# Designing a nanobody against a CBS domain-containing protein

The target is a CBS domain-containing protein from Chloroflexota, possibly just one domain of it: MANYHLRARDIMQTDLATILPEHTVQDAAALMRHHGVRSLIVEQESGDDAYGIITYADIVDKVLAYGFNPAEMRVDEIMTKPVIMVNPAMKVEMIARLFANSNIGHAPVIEADKIIGMVSMTDLITEVITEPE

The starting nanobody, numbered sequentially like the target: QVKLEESGGGLVQAGRSLRLSCAASEHTINSPIMGWFRQAPGKERESVAVILRLSSATSYADSVKGRFTISRDNAKKTLYLQMNSLKPEDTAVYYCAAGKDMNRDWDSWGQGTQVTVSS

Modelled complex:
Amino acid sequence: MANYHLRARDIMQTDLATILPEHTVQDAAALMRHHGVRSLIVEQESGDDAYGIITYADIVDKVLAYGFNPAEMRVDEIMTKPVIMVNPAMKVEMIARLFANSNIGHAPVIEADKIIGMVSMTDLITEVITEPE
Amino acid sequence: QVKLEESGGGLVQAGRSLRLSCAASEHTINSPIMGWFRQAPGKERESVAVILRLSSATSYADSVKGRFTISRDNAKKTLYLQMNSLKPEDTAVYYCAAGKDMNRDWDSWGQGTQVTVSS
Repeated sequence: MANYHLRARDIMQTDLATILPEHTVQDAAALMRHHGVRSLIVEQESGDDAYGIITYADIVDKVLAYGFNPAEMRVDEIMTKPVIMVNPAMKVEMIARLFANSNIGHAPVIEADKIIGMVSMTDLITEVITEPE
Repeated sequence: QVKLEESGGGLVQAGRSLRLSCAASEHTINSPIMGWFRQAPGKERESVAVILRLSSATSYADSVKGRFTISRDNAKKTLYLQMNSLKPEDTAVYYCAAGKDMNRDWDSWGQGTQVTVSS
């Protein structure tokens, strides 16, 4: 069974981690491990700049698959910018469609120009699909 | 109009050195990723060395690691491949390439320069 009545705000993680675009990919990986997360919000460089996102998938695809040294690479070389965001009222079915159609697995939740959470594919699976009895 | 043009190829004895140059436009030298590829007769094109614009981080194929060095001179708009301790198996057409992103979609290619290493 699935709890399709849930929305982004009901399943999102609120313990957010961020990183600067000029930090290394090694820094990003360490921060992900420390916080137990698979994505980081990449901070704006100015007030009229967009946020970015860096994920485990970015590191695997764009660093390890090339054989680069992550200590020598910058976050802004592999991040996705701008990041696709969702509003807190978005229903989980629509979030899942967005992820599938856009080929993404993470999206920040934004309310009143503030990032308030992060929704991942893991959140969708664990929170929407009911446990068997 | 050629965006990338290789030079410096030729016939060289094994154990010797050769330096390839790749002339690029202002736009192309600022590509996020650039690299050298090679193709021997009857073989698939393979990556030899890649370099990132922002960090200047590099990666090399195992077969050339320690012998080849990729570098970029932005003022001269030129990508280089220094090839030391050449072996007959390095014989190939060498191509310069540039990519607009990190998705392995190399969107700019040179015409190639032949390198032949005699034993």

Every structure and effect described here is predicted, and none is measured.

## Round 1: L52T and G99D

Q: Binder L52, in CDR2, rests against target F68, M73 and E77, while G99, in CDR3, has no lasting contact. What do L52T and G99D do together?

A: They bring a predicted gain, and both enter the running best. T52 keeps F68 and M73, and D99 hydrogen-bonds to target Y66. Nearby, a bond to target E77 passes from binder S55 to S56, and binder A57 shifts from target E72 to F68 and M73. The bond to Y66 plausibly helps, but this round cannot separate the mutations.

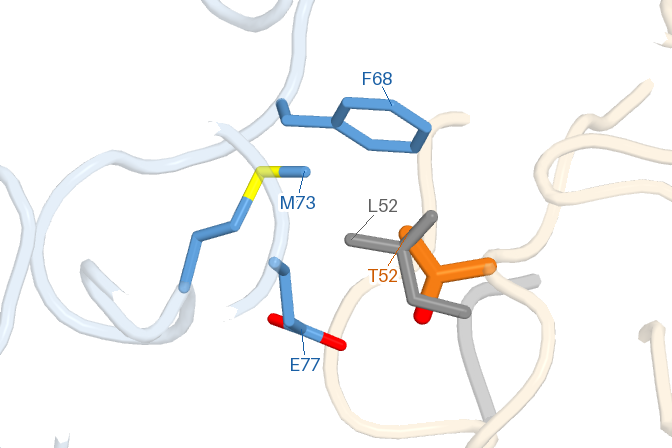
L52T beside target F68, M73 and E77, with the old side chain gray, the new one orange and target residues blue. The close-ups each come from a single predicted structure, whose polar contacts are dashed; some don't hold up in repeat predictions, and the text doesn't count them.

## Round 2: I33V

Q: Binder I33, in CDR1, lies against target Y66 and F68. How does I33V, which removes one carbon, fare?

A: It comes out ahead in the prediction and is kept. V33 touches the same aromatic residues, so the contacts do not explain the gain. Perhaps the smaller side chain fits more comfortably.

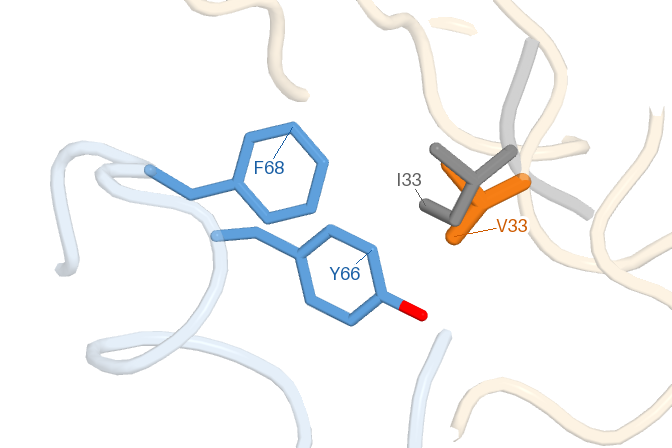
I33V with target Y66 and F68.

## Round 3: D99S

Q: Binder D99 hydrogen-bonds to target Y66. What follows from D99S?

A: The predicted loss is large, and D99 stays. The serine variant cannot be placed reliably on the target. Serine may be too short, or lack the charge, to replace a carboxylate as partner for the tyrosine hydroxyl.

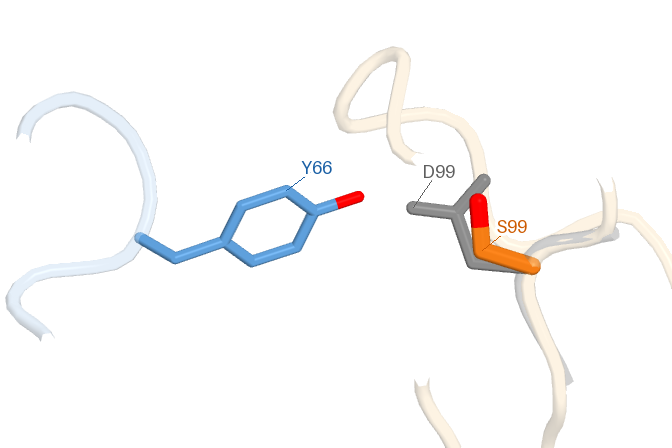
D99S with target Y66.

## Round 4: S56G

Q: Binder S56, in CDR2, lies against target R74 and E77, hydrogen-bonding to E77 and the R74 backbone. What happens when S56G removes its side chain?

A: The mutation is predicted to be helpful and joins the running best. G56 has no persistent contact, but neighboring S55 now touches target M73 and bonds to the R74 backbone and E77. Glycine's flexibility may let the loop settle so that S55 takes over.

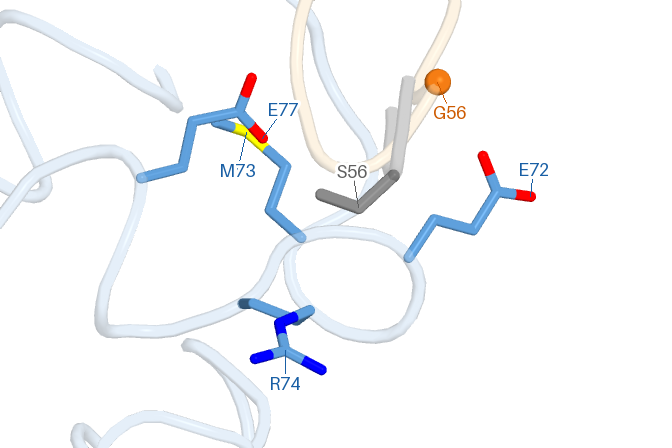
S56G near target E72, M73, R74 and E77.

## Round 5: M102I

Q: Binder M102, in CDR3, sits against target K62, Y66 and I78. How does M102I, another hydrophobic side chain, compare?

A: It comes out far behind in the prediction, so M102 remains. I102 keeps K62 and Y66 but misses I78, and binder A57 loses target F68. The site probably needs methionine's long, flexible chain, whose reach the branched isoleucine lacks.

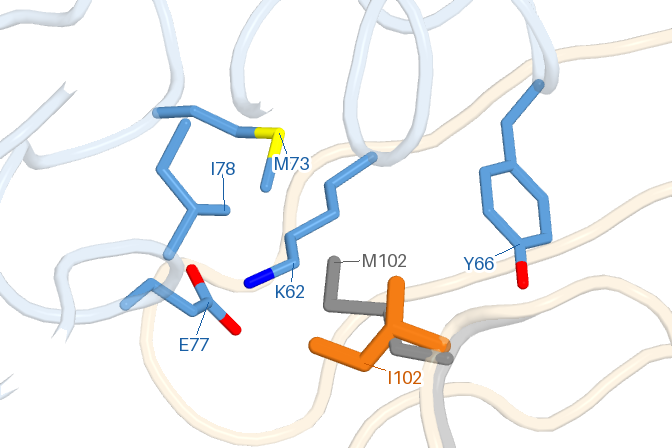
M102I among target K62, Y66, M73, E77 and I78.

## Round 6: R53K

Q: Binder R53, in CDR2, bonds to target E77 through its backbone. What is the effect of R53K?

A: The swap is predicted to be harmless but offers no clear gain, and R53 is retained. K53 makes the same backbone bond. The tie likely arises because the side chain takes no part in that bond and stays positively charged.

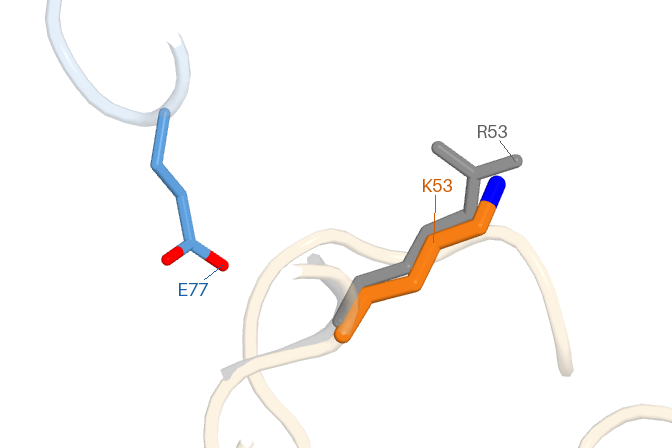
R53K with target E77.

## Round 7: T52L

Q: In the running best, binder T52 touches target F68, M73 and E77 and also hydrogen-bonds to E77. What does T52L, a return to the starting residue, do?

A: It causes a large predicted loss and is dropped. Leucine touches the same residues but cannot make the side-chain bond. Binder R53 and L54 also lose their backbone bonds to E77, and binder S55 leaves M73. This single mutation suggests that threonine, in the present loop, organizes CDR2 around the glutamate.

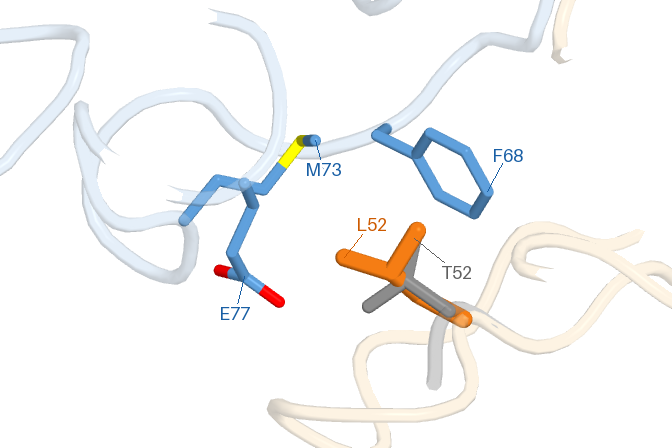
T52L beside target F68, M73 and E77.

## Round 8: T52Y

Q: Binder T52 meets target F68 and M73 and offers its hydroxyl to E77. How does T52Y, with a hydroxyl on an aromatic ring, perform?

A: It is predicted to be very harmful, and T52 stays. No trustworthy arrangement of the complex emerges. Tyrosine is presumably too bulky and holds its hydroxyl too far out. With the leucine result, this points to a small, hydrogen-bonding residue here.

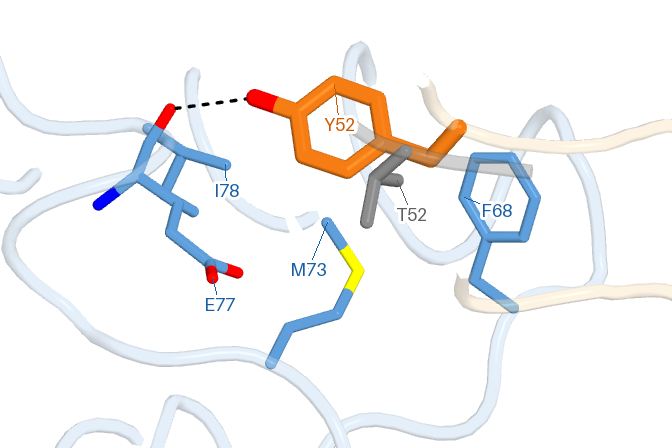
T52Y near target F68, M73, E77 and I78.

## Round 9: S55N and S59G

Q: Binder S55 touches target M73 and bonds to E77 and the R74 backbone. Binder S59, also in CDR2, bonds to the backbone of target Y66 and G67 and lies against G67 and F68. What comes of S55N with S59G?

A: The pair falls far behind in the prediction, and both serines remain. N55 touches R74 and E77 and keeps a bond to E77, but loses the R74 bond, while G59 only grazes G67 and F68. Binder T52 loses M73, and binder R53 and L54 lose their bonds to E77, although binder D99 gains packing against Y66. Lost hydrogen bonds are a likely cause, but either mutation or both could be responsible.

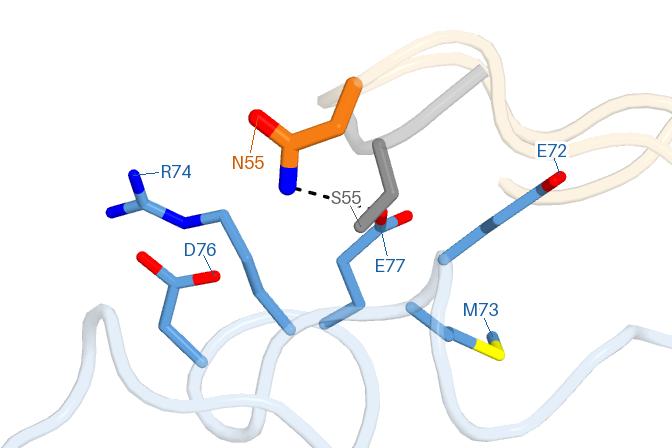
S55N among target E72, M73, R74, D76 and E77.

## Round 10: D99L

Q: Binder D99 is a hydrogen-bond partner of target Y66. What about D99L, which is similar in shape but nonpolar?

A: A large predicted loss results, leaving D99 in place. The variant finds no dependable position on the target. Since neither serine nor leucine substitutes, the carboxylate's bond to Y66 probably matters more than polarity or shape alone.

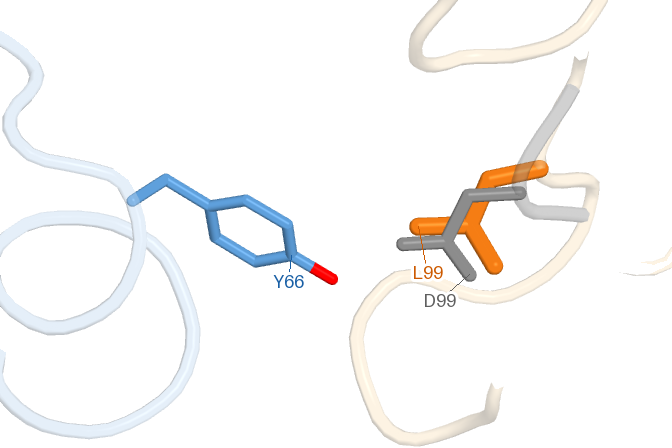
D99L with target Y66.

## Round 11: A57Y and R104V

Q: Binder A57, in CDR2, contacts target F68, E72 and M73. Binder R104, in CDR3, lies along target A65 and Y66, bonds to the D61 backbone, and uses its own backbone to bond to Y66. How do A57Y and R104V fare together?

A: They are predicted to be very harmful, and neither is kept. The modelled complex is too uncertain to show new contacts. Tyrosine may crowd a snug site, and valine cannot reproduce arginine's side-chain bond, but their effects cannot be told apart.

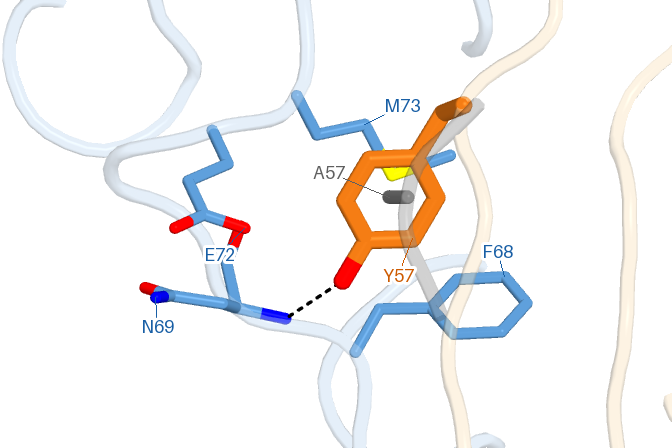
A57Y near target F68, N69, E72 and M73.

## Round 12: I51K

Q: Binder I51, in CDR2, has only a glancing contact with target F68. What does adding a charge through I51K do?

A: It comes out about level in the prediction, and the running best keeps I51. K51 likewise just brushes F68, suggesting that this side chain contributes little to the interface.

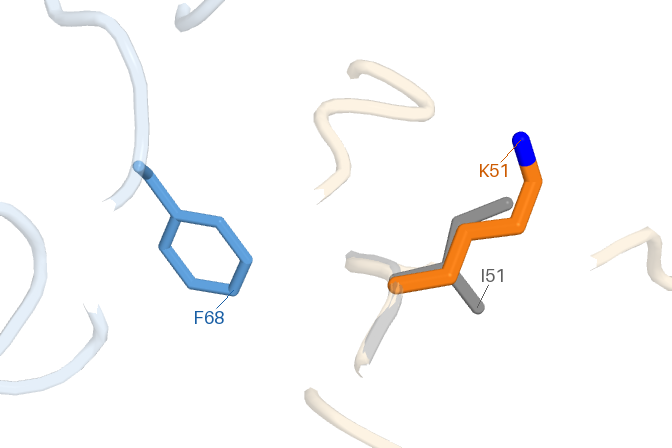
I51K with target F68.

## Round 13: T58N

Q: Binder T58, in CDR2, skims target G67, F68, N69 and E72. How does T58N compare?

A: There is no clear predicted gain or loss, so T58 stays. N58 remains in faint contact with G67, F68 and E72, while binder S55 loses target M73. Position 58 seems too peripheral for this polar exchange to matter.

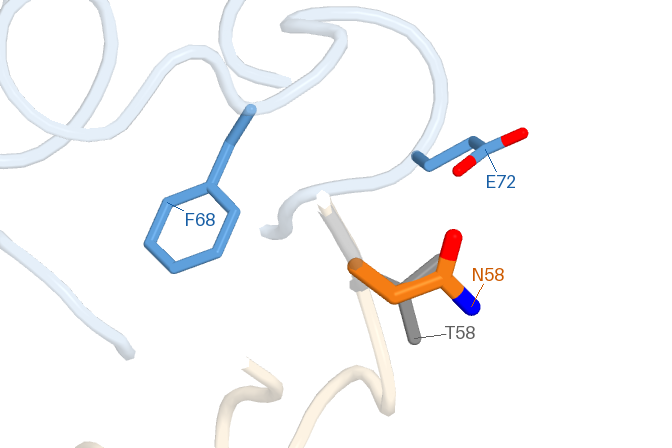
T58N beside target F68 and E72.

## Round 14: T58F

Q: Binder T58 still lightly touches target G67, F68, N69 and E72. What if T58F puts an aromatic ring there?

A: The mutation is predicted to be harmless, without improving on the running best, and is not adopted. F58 merely grazes G67, F68 and E72, and binder A57 loses E72. The ring apparently finds no pocket to fill.

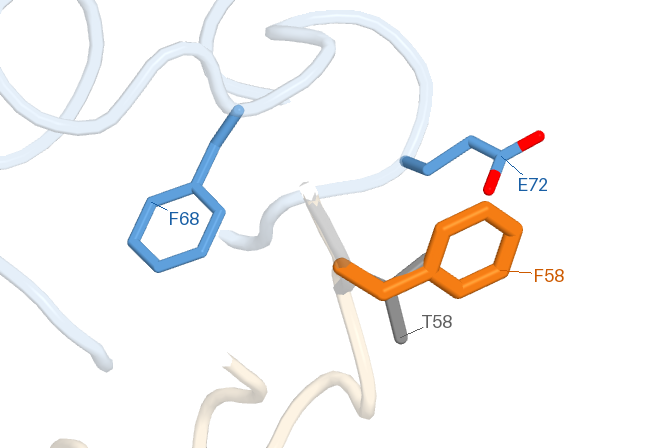
T58F beside target F68 and E72.

## Round 15: V33T

Q: Binder V33 rests on target Y66 and F68. What happens when V33T exchanges a methyl group for a hydroxyl?

A: The design comes out behind in the prediction, and V33 is retained. T33 keeps Y66 but loses F68. Because the shape hardly changes, the likely cause is a polar group where the phenylalanine ring favors a nonpolar neighbor.

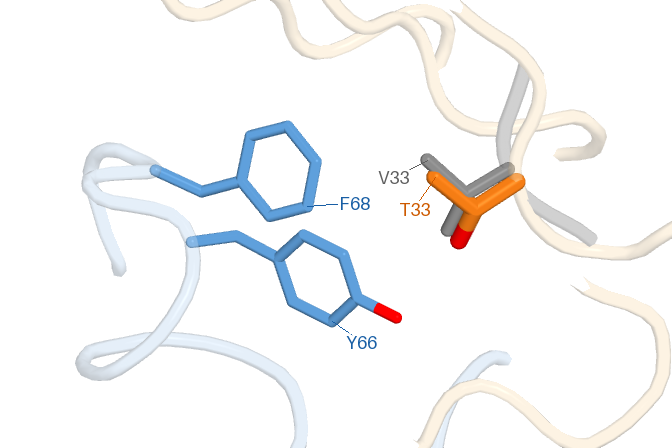
V33T with target Y66 and F68.

## The final design

The best design carries I33V, L52T, S56G and G99D. It comes out far ahead of the start in the prediction, with moderate confidence in its modelled interface.

Its sequence is: QVKLEESGGGLVQAGRSLRLSCAASEHTINSPVMGWFRQAPGKERESVAVITRLSGATSYADSVKGRFTISRDNAKKTLYLQMNSLKPEDTAVYYCAADKDMNRDWDSWGQGTQVTVSS

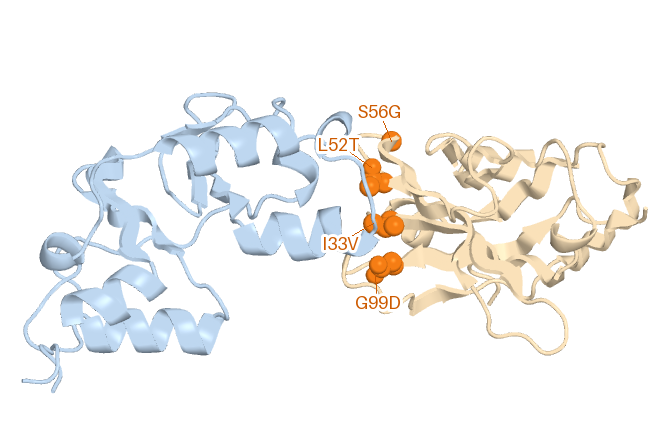
The final complex, with the target pale blue, the binder pale orange and side chains that differ from the start as orange spheres.

## What this target wants from a binder

Around target Y66 and F68, the predictions favor nonpolar contact combined with well-placed hydrogen bonds. On the binder, that means compact valine at 33, aspartate at 99 to bond to Y66, and a long, flexible methionine at 102 that reaches target I78. Binder V50, A57, S59, N103 and R104 also line this region, though none is tested alone.

Around target E77, the predictions favor small residues in CDR2: threonine at 52, glycine at 56 and probably serine at 55. The hydroxyls and the backbone of binder residues 53 to 55 then supply hydrogen bonds to the glutamate. Binder positions 51, 53 and 58 tolerate the substitutions tried, without benefit.

The predictions disfavor bulky residues at binder position 52, loss of the carboxylate at 99, a shorter branched chain at 102 and a polar group at 33, as well as the pairs S55N with S59G and A57Y with R104V.